The binder covers a patch of an Apinae (bee) chemosensory protein where helices and an adjoining loop present hydrophobic side chains among polar and charged ones. It is an 89-residue minibinder that meets this surface with its first and third helices.

Target sequence: MKVQILLLFTIFILTSFTEAHRDTTSNFLMDRSYVLKQIDCVLKIKECDAIGKKIIALLPEAVNNHCRKCTSRQAALANKLMIFMEQNYPNQWRLILQYYKTTK

Starting binder sequence: SEETLEADRAMLNAVMRNQQDVIRAKRRARENGDRELLRRALERIERLKERVEARPHSAKAREMFLKILDSFAELLEELLAELEAAASQ

This is the structural model for those sequences.
Amino acid sequence: MKVQILLLFTIFILTSFTEAHRDTTSNFLMDRSYVLKQIDCVLKIKECDAIGKKIIALLPEAVNNHCRKCTSRQAALANKLMIFMEQNYPNQWRLILQYYKTTK
Amino acid sequence: SEETLEADRAMLNAVMRNQQDVIRAKRRARENGDRELLRRALERIERLKERVEARPHSAKAREMFLKILDSFAELLEELLAELEAAASQ
Repeated sequence: MKVQILLLFTIFILTSFTEAHRDTTSNFLMDRSYVLKQIDCVLKIKECDAIGKKIIALLPEAVNNHCRKCTSRQAALANKLMIFMEQNYPNQWRLILQYYKTTK
Repeated sequence: SEETLEADRAMLNAVMRNQQDVIRAKRRARENGDRELLRRALERIERLKERVEARPHSAKAREMFLKILDSFAELLEELLAELEAAASQ
């Protein structure tokens, strides 16, 4: 089951999205050093660059309101980023949620 | 400063470990009703808050750490109150 699902997902990506679909955000996510820098900036350890500032601006709407007020592009980005964080940096993601989620 | 960055990173690691500690304490207390697990977890949070106040953190990082630790304490206190109410019946 898992192997079959993984193969189907890989084939889907290669046939549907490989030549033109990857955006600048996907390229940034492949750079582990850059991702760690962005995580530090979101967690107030380091200063944010322009991309980090946009992420911080989006975070409250994404995590508190299911991105209901986002543009379609912002919502797709937020979903991709949240899936990536859950899969690759789950402990950091939980702290980010704890800090940015409102309880009231 | 380099001293501030080192303090901020060390505390980030400690807060991540404490998050796991809080999760485990809540799970165990729900399973067996052991409120003392929650009280000990609250004491560990208080010691971390004291460390946040004592170290040369940046103002933004200090605020973040305290907000996160306070939210962990709220989760523990909520469960503790729930278990205390159940025990008094």

All structures and binding effects here are inferred by computation rather than observed. Each step makes one mutation in the template, meaning the best binder so far, and is compared with it.

How does p.Ala61Ile affect binding, given that this helix 3 alanine only grazes the target's Lys44 and Ile45? It probably underperforms the template by a wide margin. No reliable binding pose emerges, perhaps because a bulky, branched side chain cannot fit so near the target's loop.

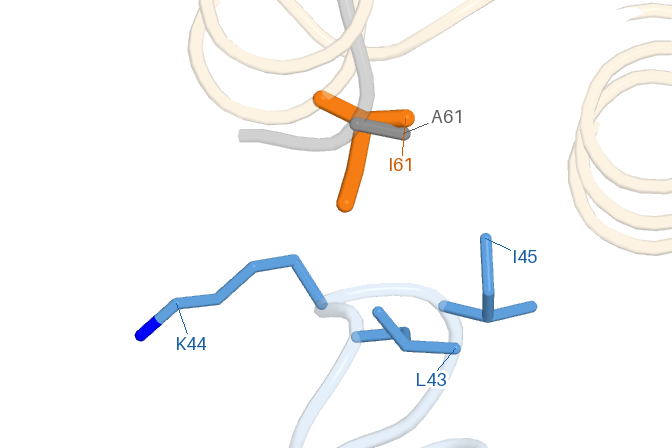
Here p.Ala61Ile is overlaid on the template's pose, with the old side chain gray, the new one orange and target Leu43, Lys44 and Ile45 blue. Each close-up shows one of several predicted models, with close polar atoms joined by dashes; the discussion ignores those that don't recur across predictions.

Does p.Met64Leu, replacing a helix 3 methionine that rests against the target's Leu43, Lys44 and Tyr99, make binding tighter or looser? Much looser, by prediction. The variant cannot be placed with confidence. Leucine is also hydrophobic, so the likely problem is its shorter, branched shape.

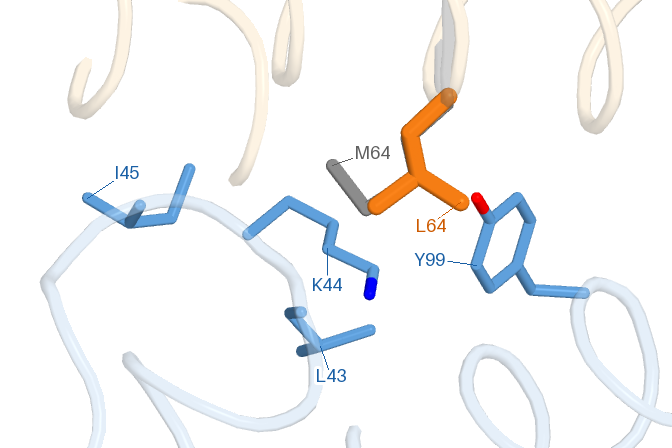
The p.Met64Leu variant is overlaid on the template's pose beside target Leu43, Lys44, Ile45 and Tyr99.

Is p.Leu75Gln an improvement, where the helix 3 leucine just brushes the target's Gln98? Yes, a predicted improvement, and it becomes the template. Gln75 hydrogen-bonds to that glutamine, and binder Gln19 gains a hydrogen bond to the backbone of target Asn91. An amide probably suits this polar neighbor better than a hydrocarbon does.

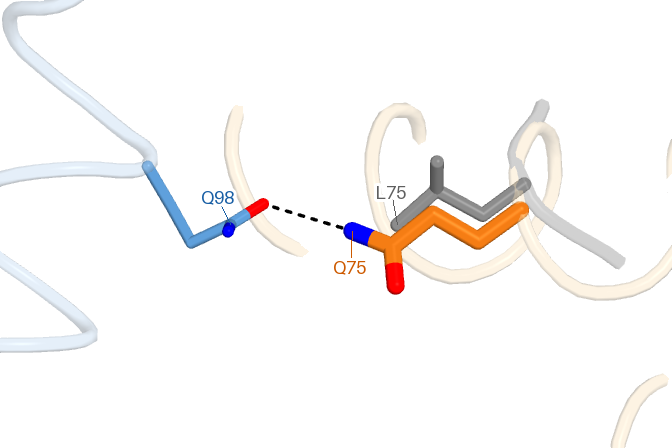
The p.Leu75Gln site is shown with target Gln98.

Is binding gained or reduced with p.Ser88Ala, at a serine near the end of helix 3 with no lasting target contact? Gained, according to the prediction, and the mutation is carried forward. Alanine makes no lasting contact either, so the interface does not explain this. Its stronger preference for helices may contribute.

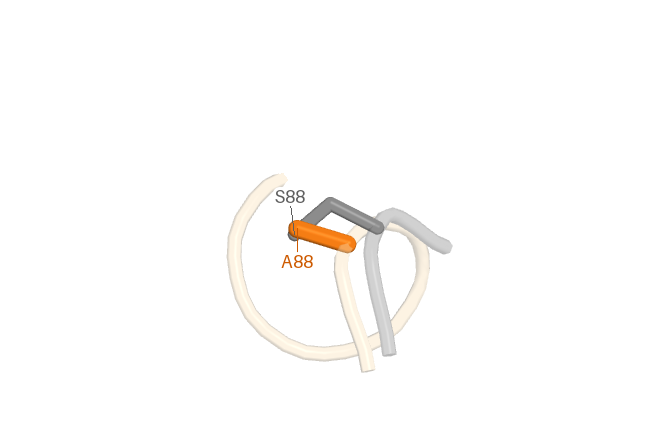
The p.Ser88Ala site is shown, with no target residue near enough to draw.

How does p.Asp8Arg compare with the template, whose helix 1 aspartate lies against the target's Ile45? It probably matches the template, which stays unchanged. Arginine keeps the contact and adds a hydrogen bond to that isoleucine's backbone. The sign of the charge seems to matter little here.

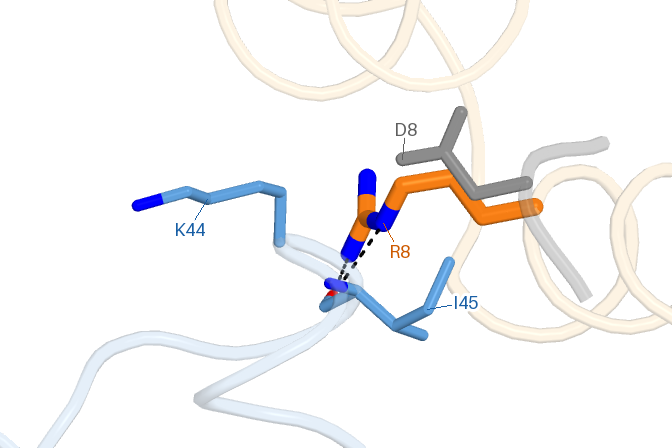
The p.Asp8Arg site appears beside target Lys44 and Ile45.

Is the hold tighter or looser with p.Ile68Leu, at a helix 3 isoleucine nestled against the target's Leu95, Gln98 and Tyr99? Far looser, as modelled. Leucine touches the same residues, and binder Phe65 now meets target Ile45. However, binder Glu63 loses its hydrogen bond and packing with target Tyr99, and binder Gln19 loses its bond to target Asn91. Moving the side chain's branch point may disturb how the surrounding interface fits.

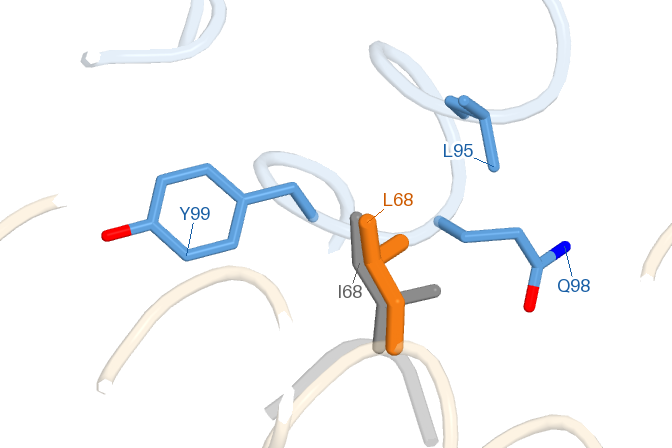
The p.Ile68Leu site is drawn with target Leu95, Gln98 and Tyr99.

Does p.Asp8Phe improve on the aspartate that leans on the target's Ile45? No, it is a large predicted setback, with no dependable pose. Since the long arginine is tolerated, the trouble may be a rigid, nonpolar ring rather than size alone.

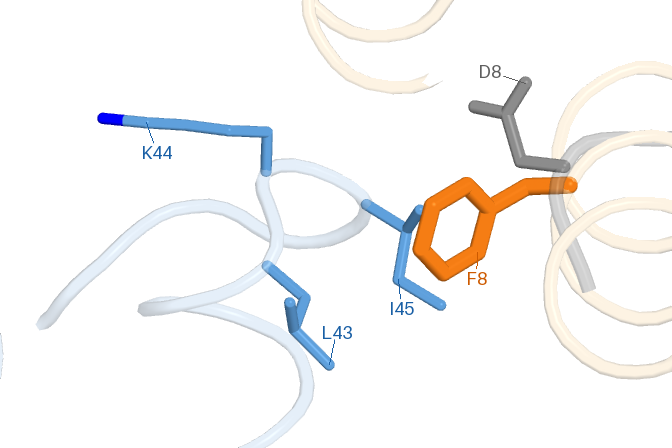
The p.Asp8Phe variant is overlaid on the template's pose near target Leu43, Lys44 and Ile45.

Does binding rise or fall with p.Leu12Met, where the helix 1 leucine sits against the target's Leu43 and Ile45? It is predicted to fall sharply. The binder shifts, methionine only skims target Leu95, and binder Glu63 loses its hold on target Tyr99. A flexible chain apparently cannot seat the helix as leucine does.

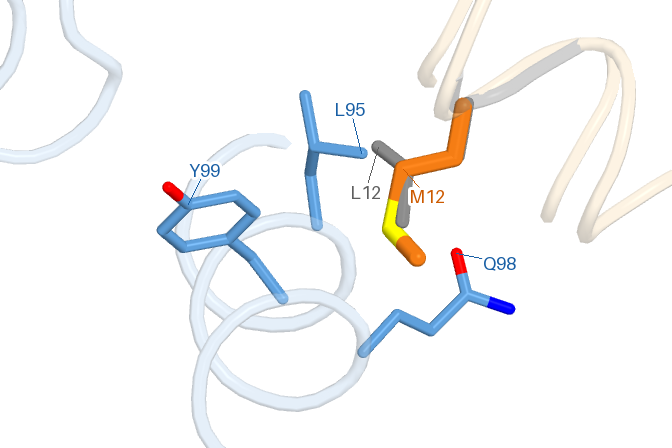
For p.Leu12Met, the template is overlaid on the variant's pose beside target Leu95, Gln98 and Tyr99.

What is the effect of p.Leu5Phe, at a helix 1 leucine that scarcely reaches the target's Ile45 and Lys46? It probably falls far short of the template. The ring does settle against that lysine, so the contacts leave the loss unexplained.

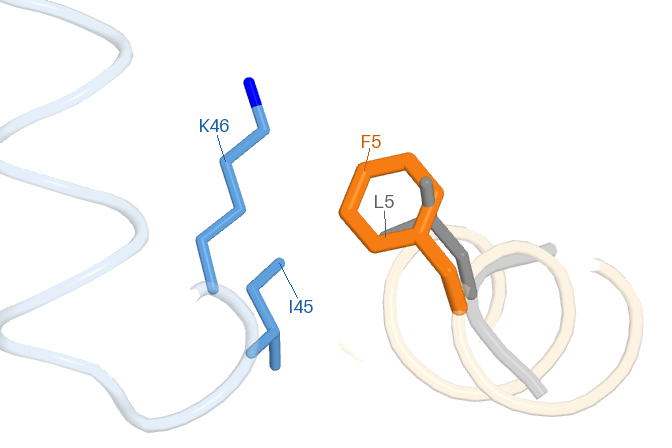
The p.Leu5Phe site is shown with target Ile45 and Lys46.

Does p.Phe72Gln, removing a helix 3 ring that lies on the target's Gln98, tighten or loosen binding? It is computed to tighten it, and this variant becomes the template. Gln72 hydrogen-bonds to target Gln98. So does binder Gln19, which gives up its bond to target Asn91 and its contact with target Leu95, while binder Ser71 goes from hydrogen-bonding with Gln98 to simply touching it. As at position 75, an amide partner seems to suit this target glutamine.

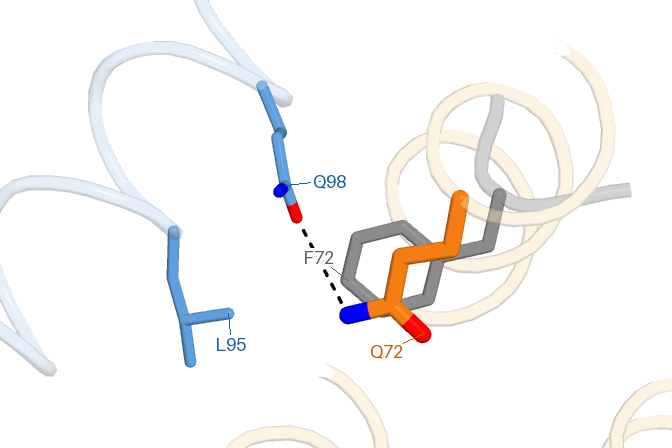
The p.Phe72Gln site appears with target Leu95 and Gln98.

Is p.Ile68Phe an advance on the isoleucine that meets the target's Leu95, Gln98 and Tyr99? No, it is expected to be far worse, and no convincing pose is found. Together with the leucine result, this suggests a space fitted closely to isoleucine's shape.

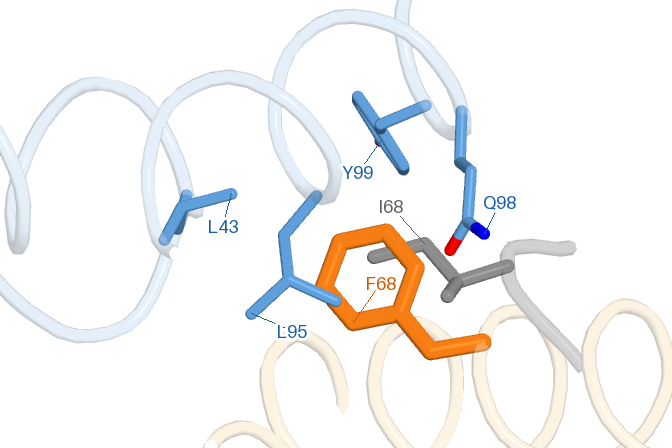
The p.Ile68Phe site is drawn among target Leu43, Leu95, Gln98 and Tyr99.

Is affinity gained or reduced when p.Met64Val replaces the methionine spanning the target's Leu43, Lys44 and Tyr99? Greatly reduced, the prediction says, with no trustworthy placement. Valine is shorter still than leucine, which supports the idea that methionine's reach and flexibility are needed.

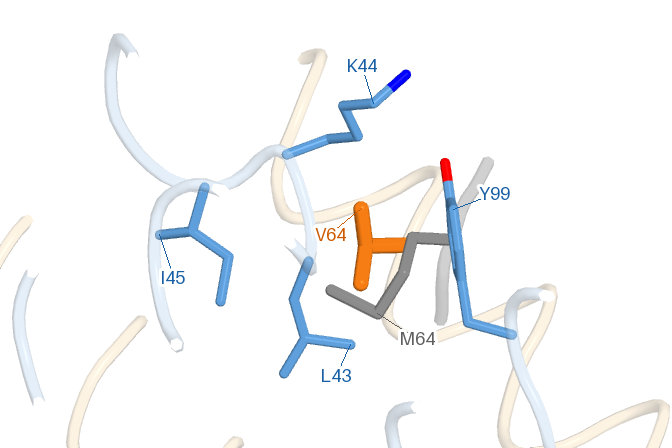
The p.Met64Val site is shown with target Leu43, Lys44, Ile45 and Tyr99.

How does p.Arg9Tyr fare, given that this helix 1 arginine forms a salt bridge with the target's Asp40 but sits near its like-charged Lys46? It probably underperforms the template. Tyrosine hydrogen-bonds to Asp40 and touches target Asp40, Ile45 and Lys46, while binder Leu12 loses contact with target Leu43. Losing that contact and the salt bridge likely outweighs any relief from repulsion.

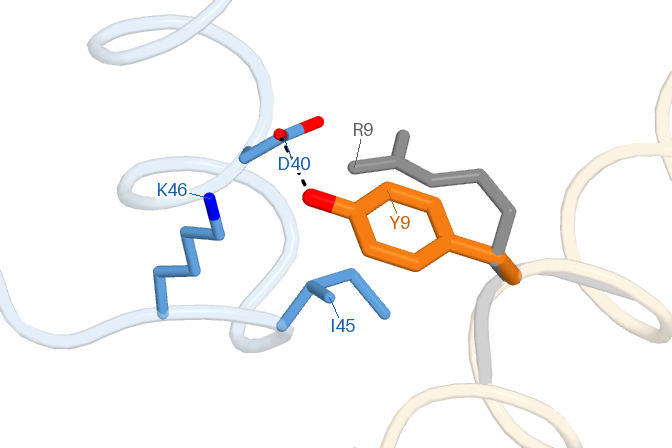
The p.Arg9Tyr site appears beside target Asp40, Ile45 and Lys46.

Is binding tighter or looser after p.Leu12Lys, which replaces the leucine resting on the target's Leu43? Much looser, as computed. Lysine forms a salt bridge with target Asp40 and lies along target Ile45, but these apparently cannot replace leucine's hydrophobic fit.

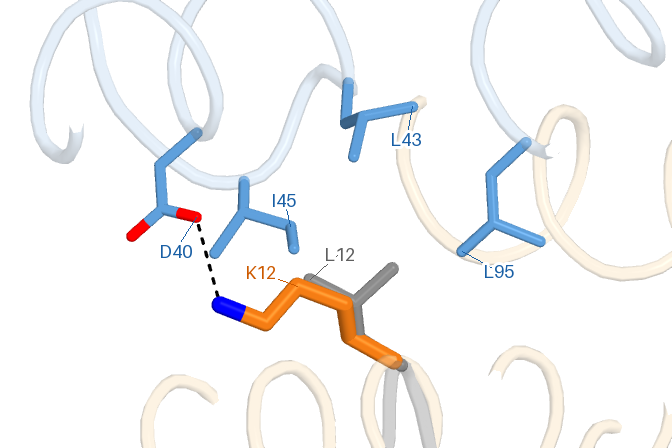
The p.Leu12Lys site is drawn with target Asp40, Leu43, Ile45 and Leu95.

Is p.Ile23Asp an improvement, where the helix 1 isoleucine touches the target's Arg94? No, it is predicted to be on par, and isoleucine stays. Aspartate forms a salt bridge with the arginine, but the cost of drawing charged groups away from water may cancel the benefit.

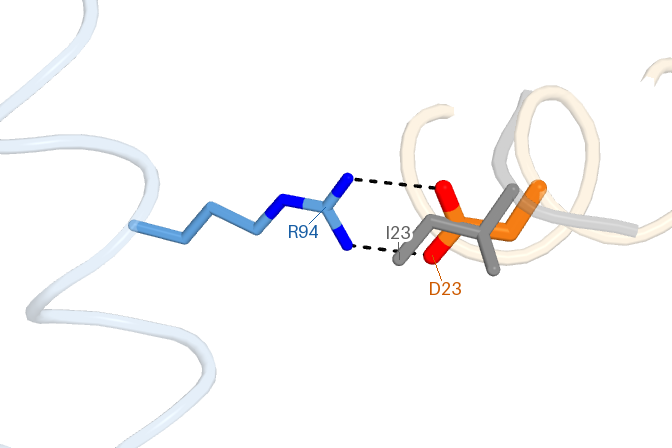
The p.Ile23Asp site is shown with target Arg94.

Does p.Leu12Glu strengthen or weaken binding, in place of the leucine that contacts the target's Leu43? It is expected to weaken it severely, and no pose is credible. Glutamate would put a negative charge by a hydrophobic patch and near target Asp40, though the methionine result suggests that losing leucine's shape is costly in itself.

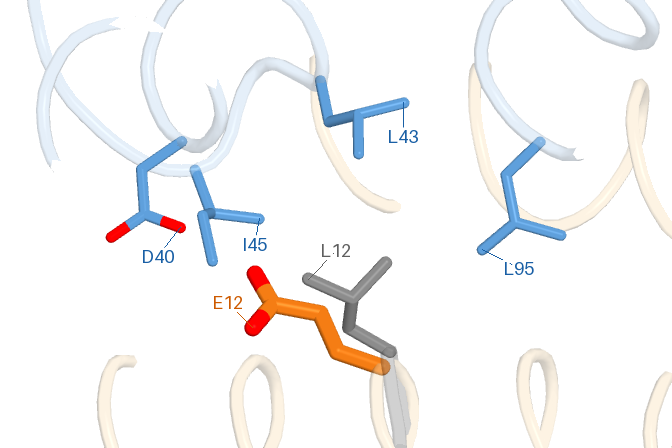
The p.Leu12Glu variant is overlaid on the template's pose near target Asp40, Leu43, Ile45 and Leu95.

What does p.Ser71Asp do, at a helix 3 serine lying against the target's Gln98? It probably does worse than the template. Aspartate keeps the contact, but binder Gln72 loses its hydrogen bond to Gln98. The larger, charged group may upset the pairing of the amides.

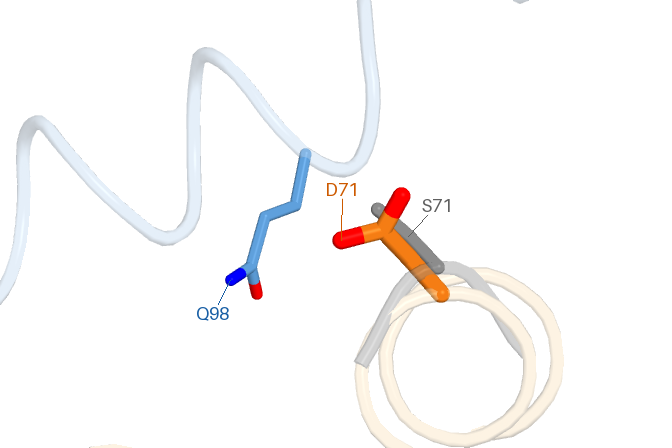
The p.Ser71Asp site appears with target Gln98.

Does p.Lys67Leu tighten or loosen the complex, when this helix 3 lysine lies along the target's Tyr99 and hydrogen-bonds to its backbone? The predicted binding is far looser, without a reliable pose. Leucine's side chain cannot donate that hydrogen bond, which plausibly helps hold the helix in place.

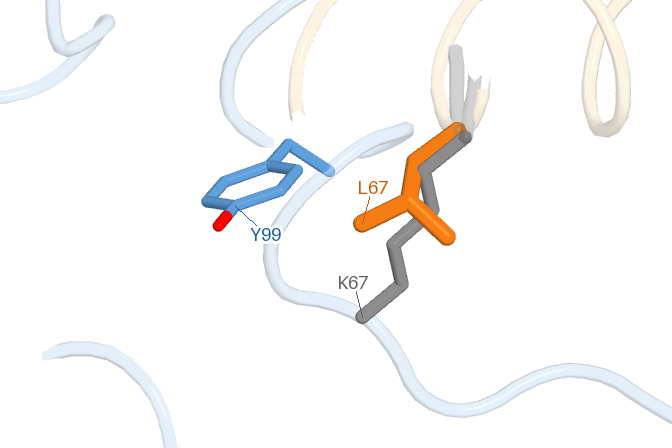
The p.Lys67Leu variant is overlaid on the template's pose beside target Tyr99.

Is p.Ile23Glu better than the isoleucine resting on the target's Arg94? No, its modelled binding is about level, so the template stands. Like aspartate, glutamate forms a salt bridge with the arginine, suggesting that charge pairing and nonpolar contact serve about equally here.

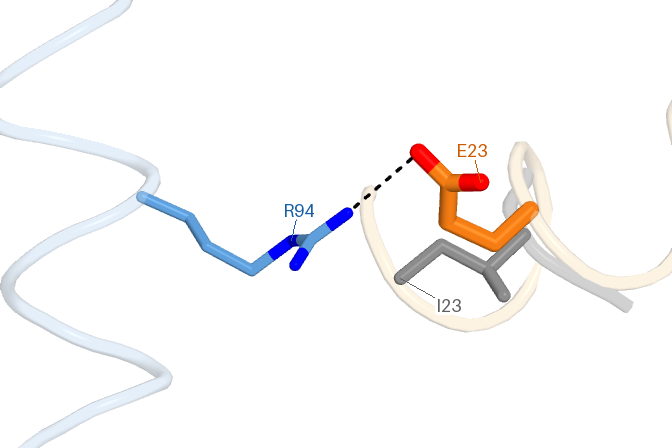
The p.Ile23Glu site is drawn with target Arg94.

Which design ranks highest overall? It is the one carrying p.Phe72Gln, p.Leu75Gln and p.Ser88Ala. It is predicted to bind far better than the starting binder, and its interface is modelled with confidence.

Final binder sequence: SEETLEADRAMLNAVMRNQQDVIRAKRRARENGDRELLRRALERIERLKERVEARPHSAKAREMFLKILDSQAEQLEELLAELEAAAAQ

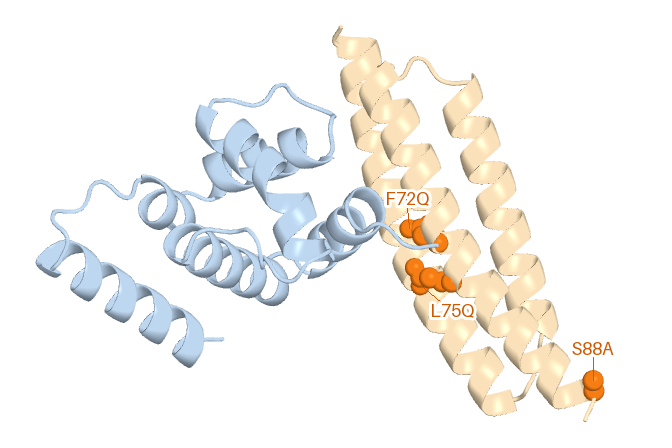
The whole final complex shows the target in pale blue and the binder in pale orange, with side chains that differ from the start as orange spheres.

What does this target want from a binder? The predictions favor a closely fitted hydrophobic center: binder Leu12 on target Leu43, binder Met64 across target Leu43, Lys44 and Tyr99, and binder Ile68 against target Leu95, Gln98 and Tyr99. Even conservative replacements at these positions fare badly. Binder Val15 and Met16 also cover target Leu95, though no step tests them.

Around that center, the predictions favor binder Arg9 paired with target Asp40, binder Lys67 reaching the backbone of target Tyr99, and glutamines at binder positions 72 and 75 near target Gln98, with a small serine at 71. Alanine is preferred to serine at position 88, away from the interface. Position 8 accepts aspartate or arginine, and position 23 accepts isoleucine or either acidic residue. The predictions argue against phenylalanine at 5, 8 or 68, isoleucine at 61, aspartate at 71 and either charge at 12, even when it brings a new salt bridge.